Designing a minibinder against an Arachnia TY-Chap protein

The surface this binder covers on the TY-Chap central domain-containing protein from Arachnia is made of beta strands and their flanking loops, with charged and nonpolar side chains side by side. The binder is a helical miniprotein of 69 residues. All structures and binding outcomes here are computed predictions, not laboratory measurements.

Target sequence: MKPDPAALFKVQNLLLKIDSNLQKADENTFTLRYGSARAFIWVNTEDDASFVTIEIPVLRDLRLTPDLLKFVAFDNSYALGHLYLEDLNGSLVMEFRHTLMVKNLTAETLTWAAIGMLKSADSDGPALKKRFGGQLSHEG

Starting binder: SEEKERIYEEAKAMIRELMKKIGSKELEEAALAKAKQIYNVAINNPEIHPFETYFLLRKMIKALANKYM

Backbone model:
Amino acid sequence: MKPDPAALFKVQNLLLKIDSNLQKADENTFTLRYGSARAFIWVNTEDDASFVTIEIPVLRDLRLTPDLLKFVAFDNSYALGHLYLEDLNGSLVMEFRHTLMVKNLTAETLTWAAIGMLKSADSDGPALKKRFGGQLSHEG
Amino acid sequence: SEEKERIYEEAKAMIRELMKKIGSKELEEAALAKAKQIYNVAINNPEIHPFETYFLLRKMIKALANKYM
């Protein structure tokens, strides 16, 4: 289902304030790069509310271990966004994910979420790889 | 790139397989169009890593499966 056009337009305009070279990955999804990290930022509408979701892949081809599960469940203490594990049919992926309502969204809150999460992914990715294995999402 | 093309072809095959189970030509056409949009952006932007294209395509396919199955 296509998102509310007004919500999509609002999110696009707010993101353009962050990156004047903003790219679309598809009609409802934007993408931004910071250092080694890339965010996919997409808009959806459910009922009468619109949401923007930020997703940043960090590691791929992970092995599911108790240490990894304990880390994601108990040690996942980022100020903005959280680390999740996702099985993408052939790769176990660690990603940052965060969802905001479009209602009352501002350039400040969107910037802090998107850039803050990108900075965390860029800075923490190597240490996470050293601890849990796999490959960084941009390697290969 | 060659790797991005392989990722795209596999995603199309996955979409077609999924849509046989769901039984909707309209959803199939929409999903294939979205995959094409994602691929076209990826091939025109070398700074998008092939895995980043894989990630977005597979997230889209997974979301379709969860919603319609």

Each variant is made from the best design so far and compared with it. Its substitutions carry forward only if predicted binding improves.

What does A33R/L64Y do, given that neither binder Ala33 in helix 2 nor Leu64 in helix 3 steadily touches the target?

Result: Predicted binding is stronger, and both substitutions carry forward. Tyr64 rests against target Met1, while binder Arg33 finds no steady partner. The larger ring may extend the interface, though neither substitution is tested alone.

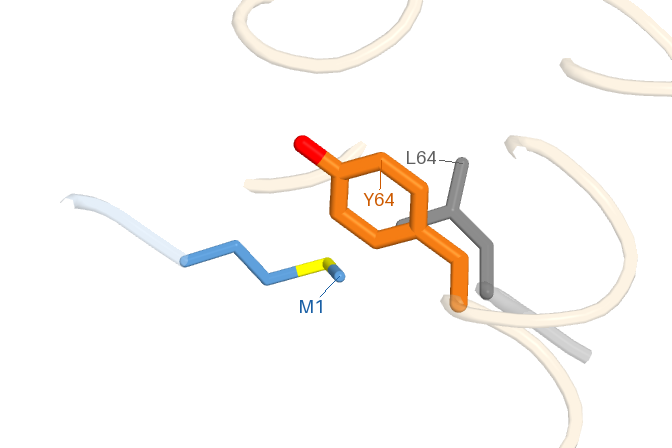
L64Y near target Met1, with the old side chain gray, the new one orange and the target blue. Throughout, dashed lines are the polar contacts of just the one model drawn; the discussion ignores those that don't recur across predictions.

Binder Glu52 forms salt bridges with target Arg33 and Arg38, and binder Tyr54 hydrogen-bonds to the target's Leu88 backbone. How does E52Y/Y54N fare?

Result: It is predicted to diminish binding. Tyr52 lies against target Arg38, Phe40, Pro57 and Ser137, but the salt bridges vanish and Asn54 makes no lasting contact. Either loss could be responsible.

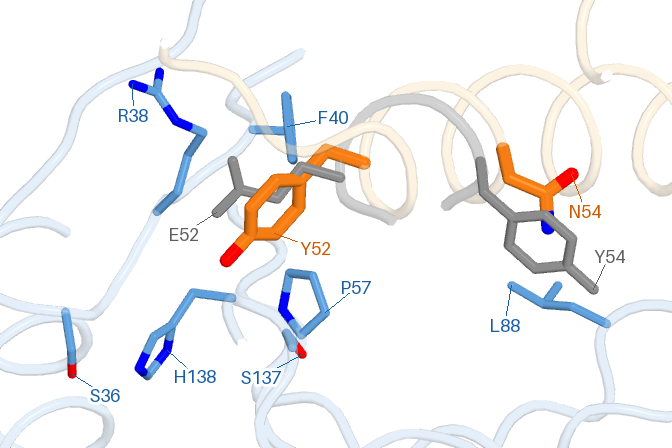
E52Y/Y54N with target Arg38, Phe40, Pro57 and Leu88.

What about E52Y/L56T, which replaces the same glutamate along with binder Leu56, a neighbor of target Thr29 and Phe40?

Result: Predicted binding is weaker. Tyr52 again trades salt bridges for packing, and Thr56 keeps only target Phe40. Tyrosine at 52 may be a poor exchange for glutamate, although it never appears alone.

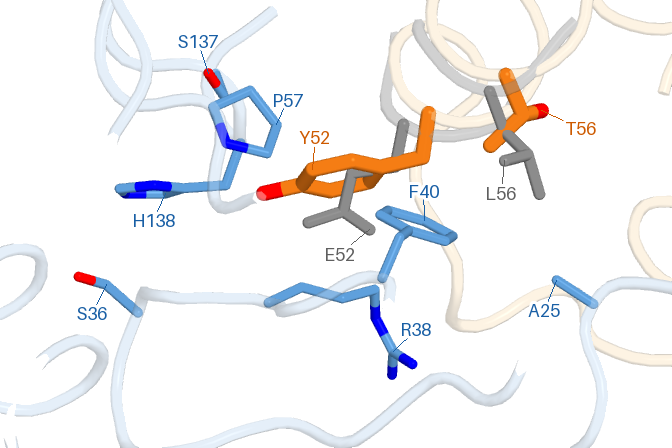
E52Y/L56T with target Ala25, Arg38, Phe40 and Pro57.

The backbone of binder loop residue Glu47 hydrogen-bonds to target Arg33, and binder Tyr64 touches target Met1. What follows from E47P/Y64R?

Result: The pair is expected to reduce affinity greatly. Pro47 retains the backbone bond, whereas Arg64 leaves Met1. Lost packing and a stiffened loop may both contribute, but the contacts do not fully explain so large a drop.

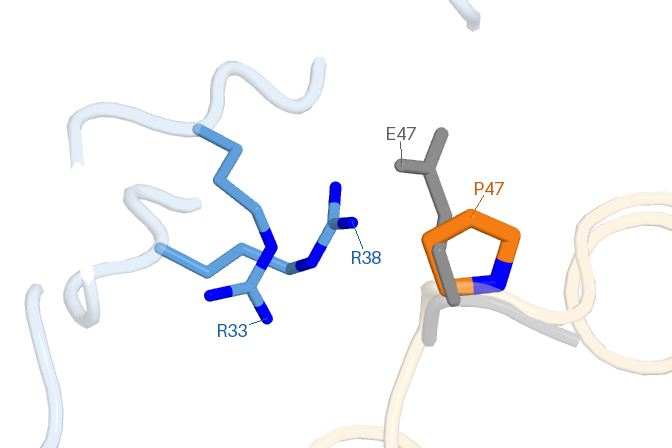
E47P with target Arg33 and Arg38.

In helix 3, binder Phe55 sits among target Phe40, Glu55, Pro57, Leu88, Val93 and Glu95, while binder Arg58 bonds to the target backbone at Leu88 and Asn89. What does F55M/R58H do?

Result: Predicted affinity falls. Met55 reaches only target Phe40, Pro57 and Leu88, and His58 touches Asn89 without the hydrogen bonds. Methionine probably fills this broad, largely nonpolar patch less well than a ring.

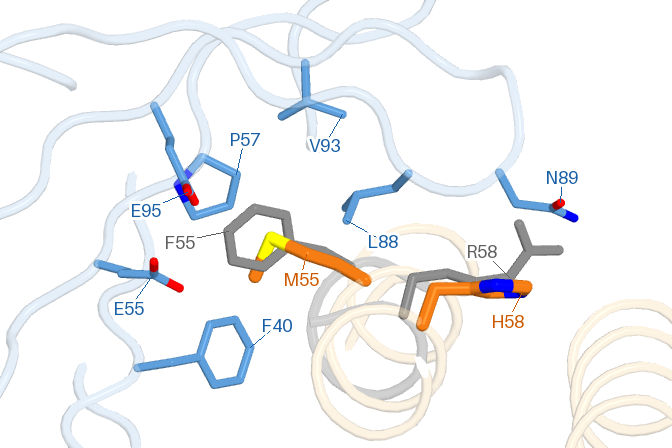
F55M/R58H with target Phe40, Pro57, Leu88, Asn89 and Val93.

In helix 2, binder Ala30 has no steady contact and Val41 touches target Lys24 and Ala25. How does A30E/V41F compare?

Result: It is predicted to boost binding and becomes the best design so far. Glu30 hydrogen-bonds to the target's Met1 backbone, and Phe41 additionally reaches target Gln23 and Thr31. Binder Arg33 now pairs with target Glu27. Wider strand coverage and new polar contacts may both help.

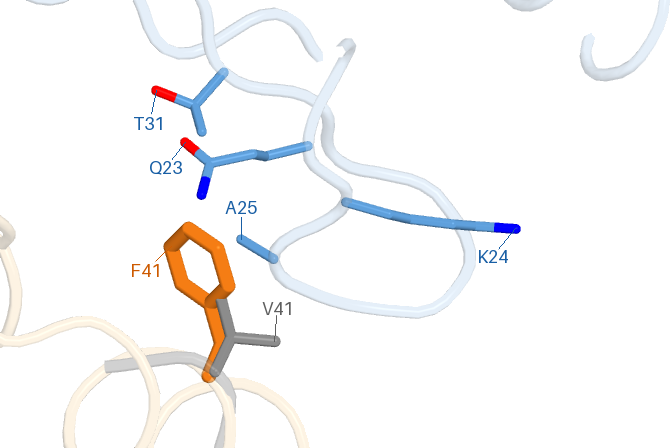
V41F with target Gln23, Lys24, Ala25 and Thr31.

Binder Lys34 hydrogen-bonds to target Asn28, and binder Lys59 forms salt bridges with target Glu55, Glu86 and Glu95. What is the effect of K34H/K59A?

Result: Modelled binding weakens. His34 finds a hydrogen bond to target Asp26, but Ala59 only grazes target Glu55. Leaving the acidic cluster without this positive charge is the likely cost.

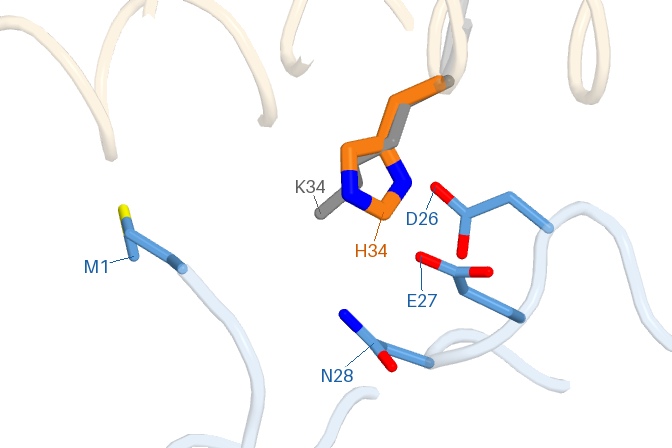
K34H with target Asp26, Glu27 and Asn28.

Binder His49 lies against target His138 and Glu139, and binder Phe51 against target Arg60, Val93 and Ser137. What happens with H49K/F51E?

Result: Predicted binding is far weaker. Lys49 touches target Arg33 and His138, and Glu51 forms a salt bridge with target Arg60 but leaves Val93. The binder shifts, losing polar contacts along helix 2. The new charge pair apparently cannot replace the rings' packing.

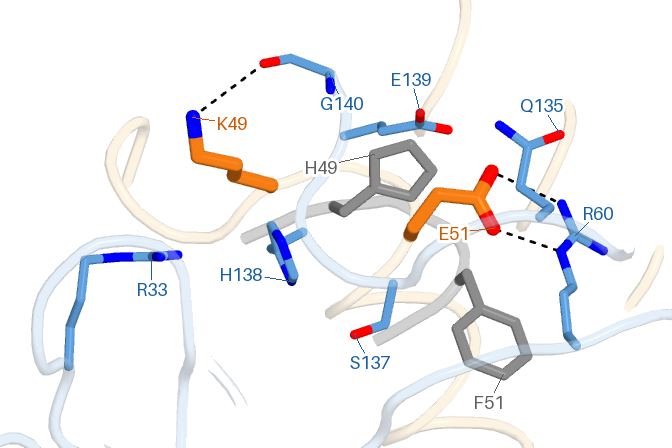
H49K/F51E with target Arg33, Arg60, Ser137 and His138.

Binder Lys34 contacts target Glu27 and Asn28, while binder Gln37 hydrogen-bonds to that glutamate's side chain and backbone. How does K34G/Q37Y fare?

Result: It is expected to reduce affinity. Gly34 has no steady partner, and Tyr37 leans on target Ala25 and Asp26 without the hydrogen bonds. Lost polar contacts probably matter, and glycine may also loosen the helix.

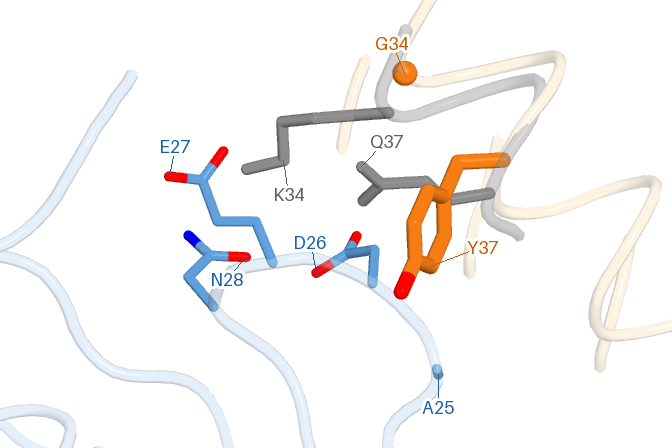
K34G/Q37Y with target Ala25, Asp26, Glu27 and Asn28.

What does K34R/F52 chemistry look like in the variant K34R/E52F, which replaces binder Lys34 beside target Glu27 and Asn28, and binder Glu52, paired with target Arg38?

Result: Predicted binding is stronger, and both substitutions are kept. Arg34 forms a salt bridge with target Asp26, and Phe52 nestles among target Arg38, Phe40, Pro57, Ser137 and His138. Tyrosine made similar contacts, so either this site prefers a ring without a hydroxyl or the accompanying substitutions may explain the difference.

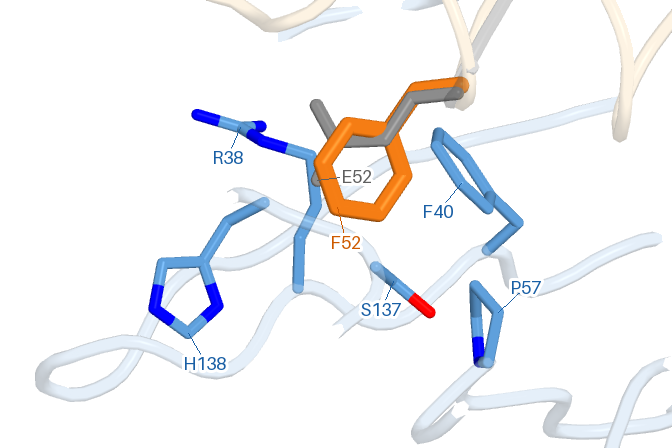
E52F with target Arg38, Phe40, Pro57, Ser137 and His138.

Binder Phe55 occupies the patch around target Phe40 and Val93, and binder Arg58 now touches target Leu88 and hydrogen-bonds to Asn89. What comes of F55Y/R58F?

Result: Predicted binding is about the same, so neither is kept. Tyr55 preserves most of the packing and hydrogen-bonds to target Glu95, while Phe58 rests on Asn89. Both may be tolerated, or their effects may cancel.

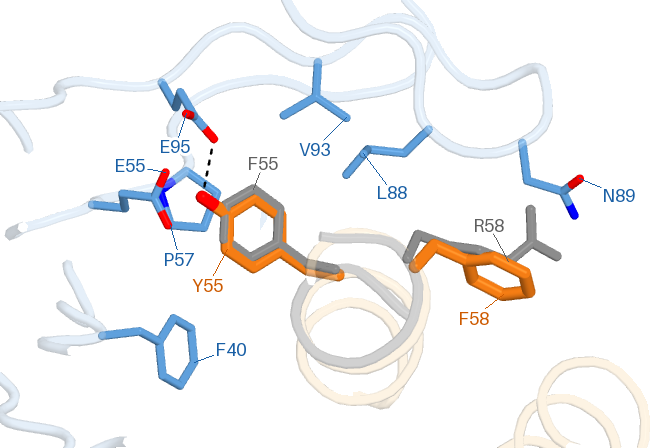
F55Y/R58F with target Phe40, Leu88, Asn89 and Glu95.

Binder Arg34 pairs with target Asp26, and binder Leu56 touches target Ala25 and Phe40. How does R34P/L56I compare?

Result: The variant is predicted to diminish binding. Pro34 meets Asp26 without a salt bridge, and Ile56 retains only Phe40. Proline is the likelier cause, since it removes a charge and tends to disrupt helices.

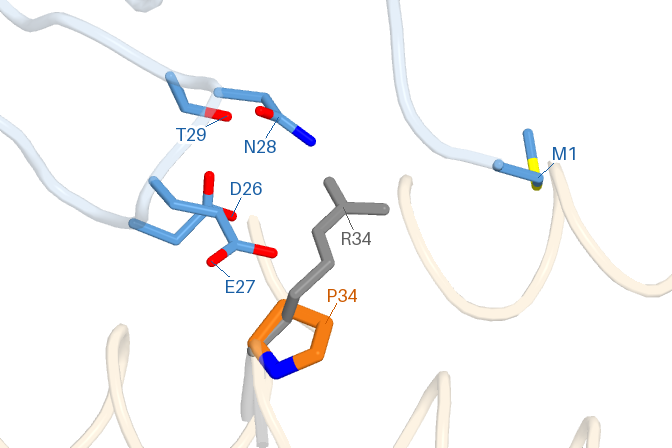
R34P with target Asp26, Glu27 and Asn28.

Binder Tyr54 touches target Leu88 and Ser91, next to the contact of binder Arg58 with Leu88 and Asn89. What does Y54H/R58Q do?

Result: Expected affinity is essentially unchanged. His54 keeps tyrosine's hydrogen bond to the Leu88 backbone, and Gln58 lies against Leu88 and Asn89. Unlike asparagine earlier, histidine seems able to do tyrosine's job.

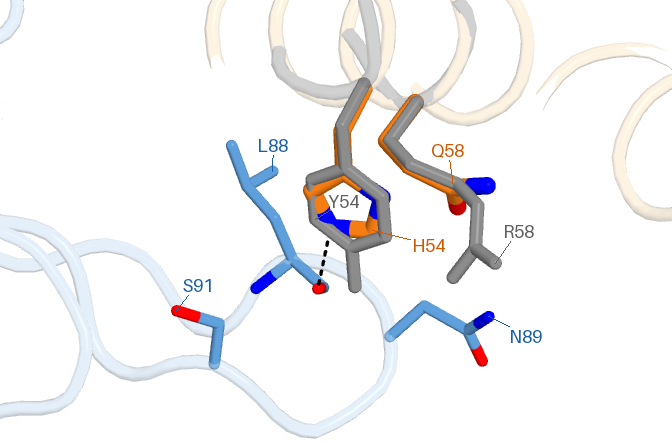
Y54H/R58Q with target Leu88, Asn89 and Ser91.

Binder His49 bonds to the target's Glu139 backbone, and binder Leu56 meets target Ala25 and Phe40. What follows from H49S/L56P?

Result: Predicted binding holds about level. Ser49 bonds to the target's Ser137 backbone instead, plausibly a fair exchange, and Pro56 still touches Phe40. The contacts do not explain why helix 3 accepts this proline.

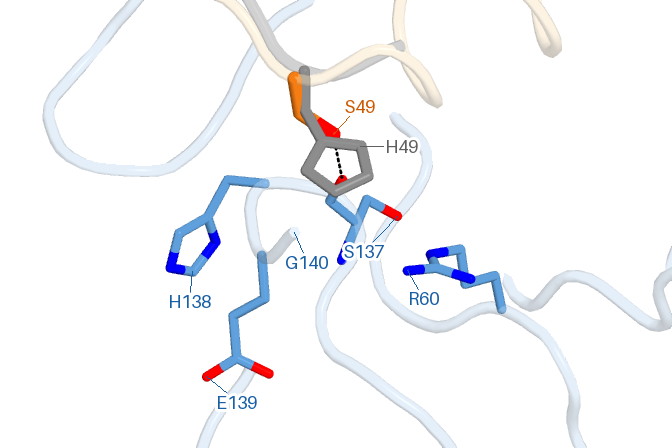
H49S with target Ser137, His138 and Glu139.

Binder Phe41 covers target Gln23, Ala25 and Thr31, and binder His49 contacts target His138 and Glu139. What happens with F41N/H49Y?

Result: Computed binding is weaker. Asn41 bonds to the target's Lys24 backbone but gives up Gln23 and Thr31, while Tyr49 touches His138 with no hydrogen bond. Reduced nonpolar coverage, the lost loop bond or both may be responsible.

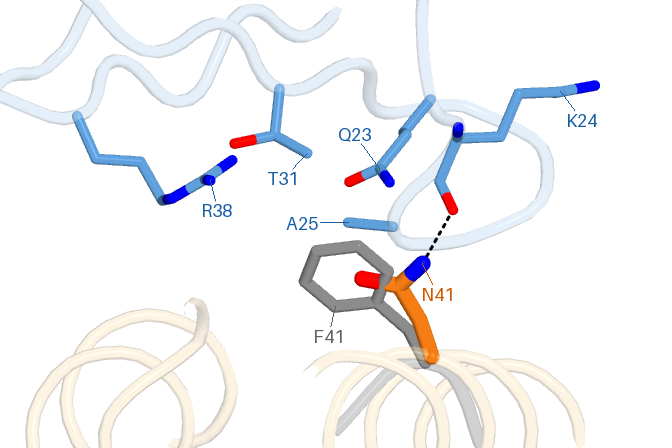
F41N with target Gln23, Lys24, Ala25 and Thr31.

How does F41L/L56A fare, changing that same phenylalanine and the binder leucine beside target Ala25 and Phe40?

Result: Little change in affinity is predicted. Leu41 retains target Gln23 and Ala25, and Ala56 still reaches Phe40. This suggests that leucine offers enough nonpolar surface at 41 and that 56 needs little bulk.

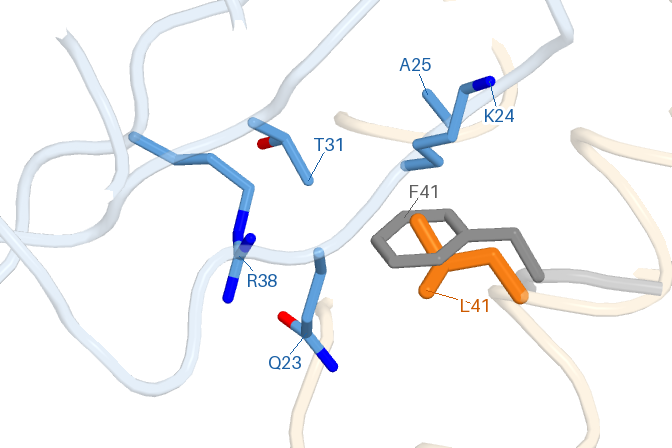
F41L with target Gln23, Ala25 and Thr31.

What about F41L/R58Y, which replaces binder Phe41 over target Gln23, Ala25 and Thr31, and binder Arg58, hydrogen-bonded to target Asn89?

Result: Predicted binding stays about the same. Leu41 again touches Gln23 and Ala25, and Tyr58 lies against target Leu88 and Asn89. Arginine's charge appears dispensable here.

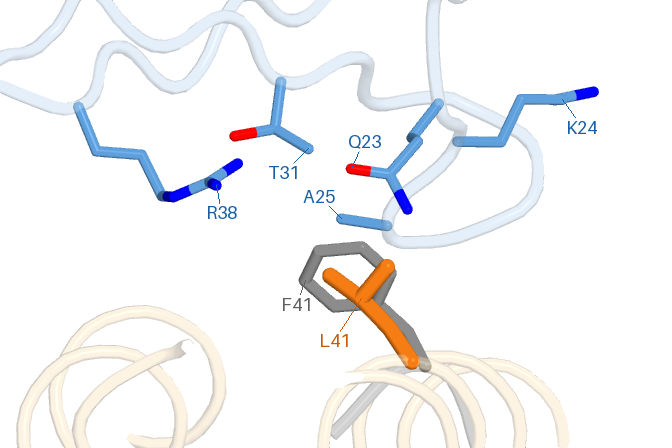
F41L with target Gln23, Lys24, Ala25 and Thr31.

The best design overall carries A30E/A33R/K34R/V41F/E52F/L64Y, and its predicted binding is far stronger than that of the start, with a confidently modelled interface.

Final binder: SEEKERIYEEAKAMIRELMKKIGSKELEEEALRRAKQIYNFAINNPEIHPFFTYFLLRKMIKAYANKYM

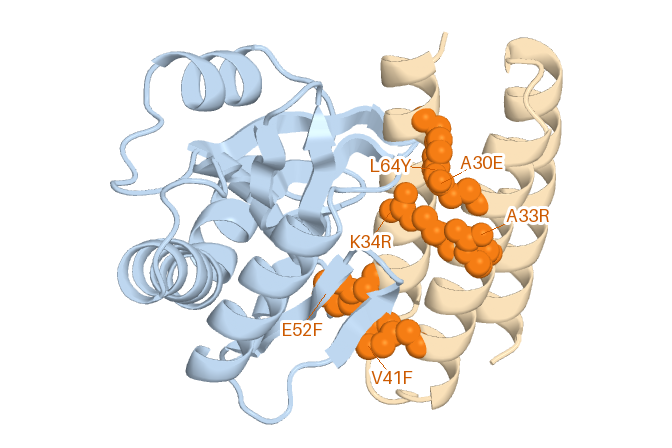
The whole final complex, with the target pale blue, the binder pale orange and the side chains that differ from the start as orange spheres.

The predictions favor an aromatic core at binder positions 51, 52 and 55, covering target Phe40, Pro57, Leu88 and Val93. Around it they favor Lys59 facing the target's glutamate cluster, Arg34 and Gln37 beside target Asp26 and Glu27, and Glu30 and Tyr64 near target Met1. Binder position 41 suits a large nonpolar residue, 54 a hydrogen-bonding ring, and 49 a side chain that bonds to the target's loop backbone. Positions 56 and 58 appear permissive.

Because substitutions come in pairs, each preference is an inference. With that caution, the predictions disfavor charge at 51 or 64, tyrosine at 52, methionine at 55, asparagine at 41 or 54, glycine or proline at 34, and removal of the positive charge at 59.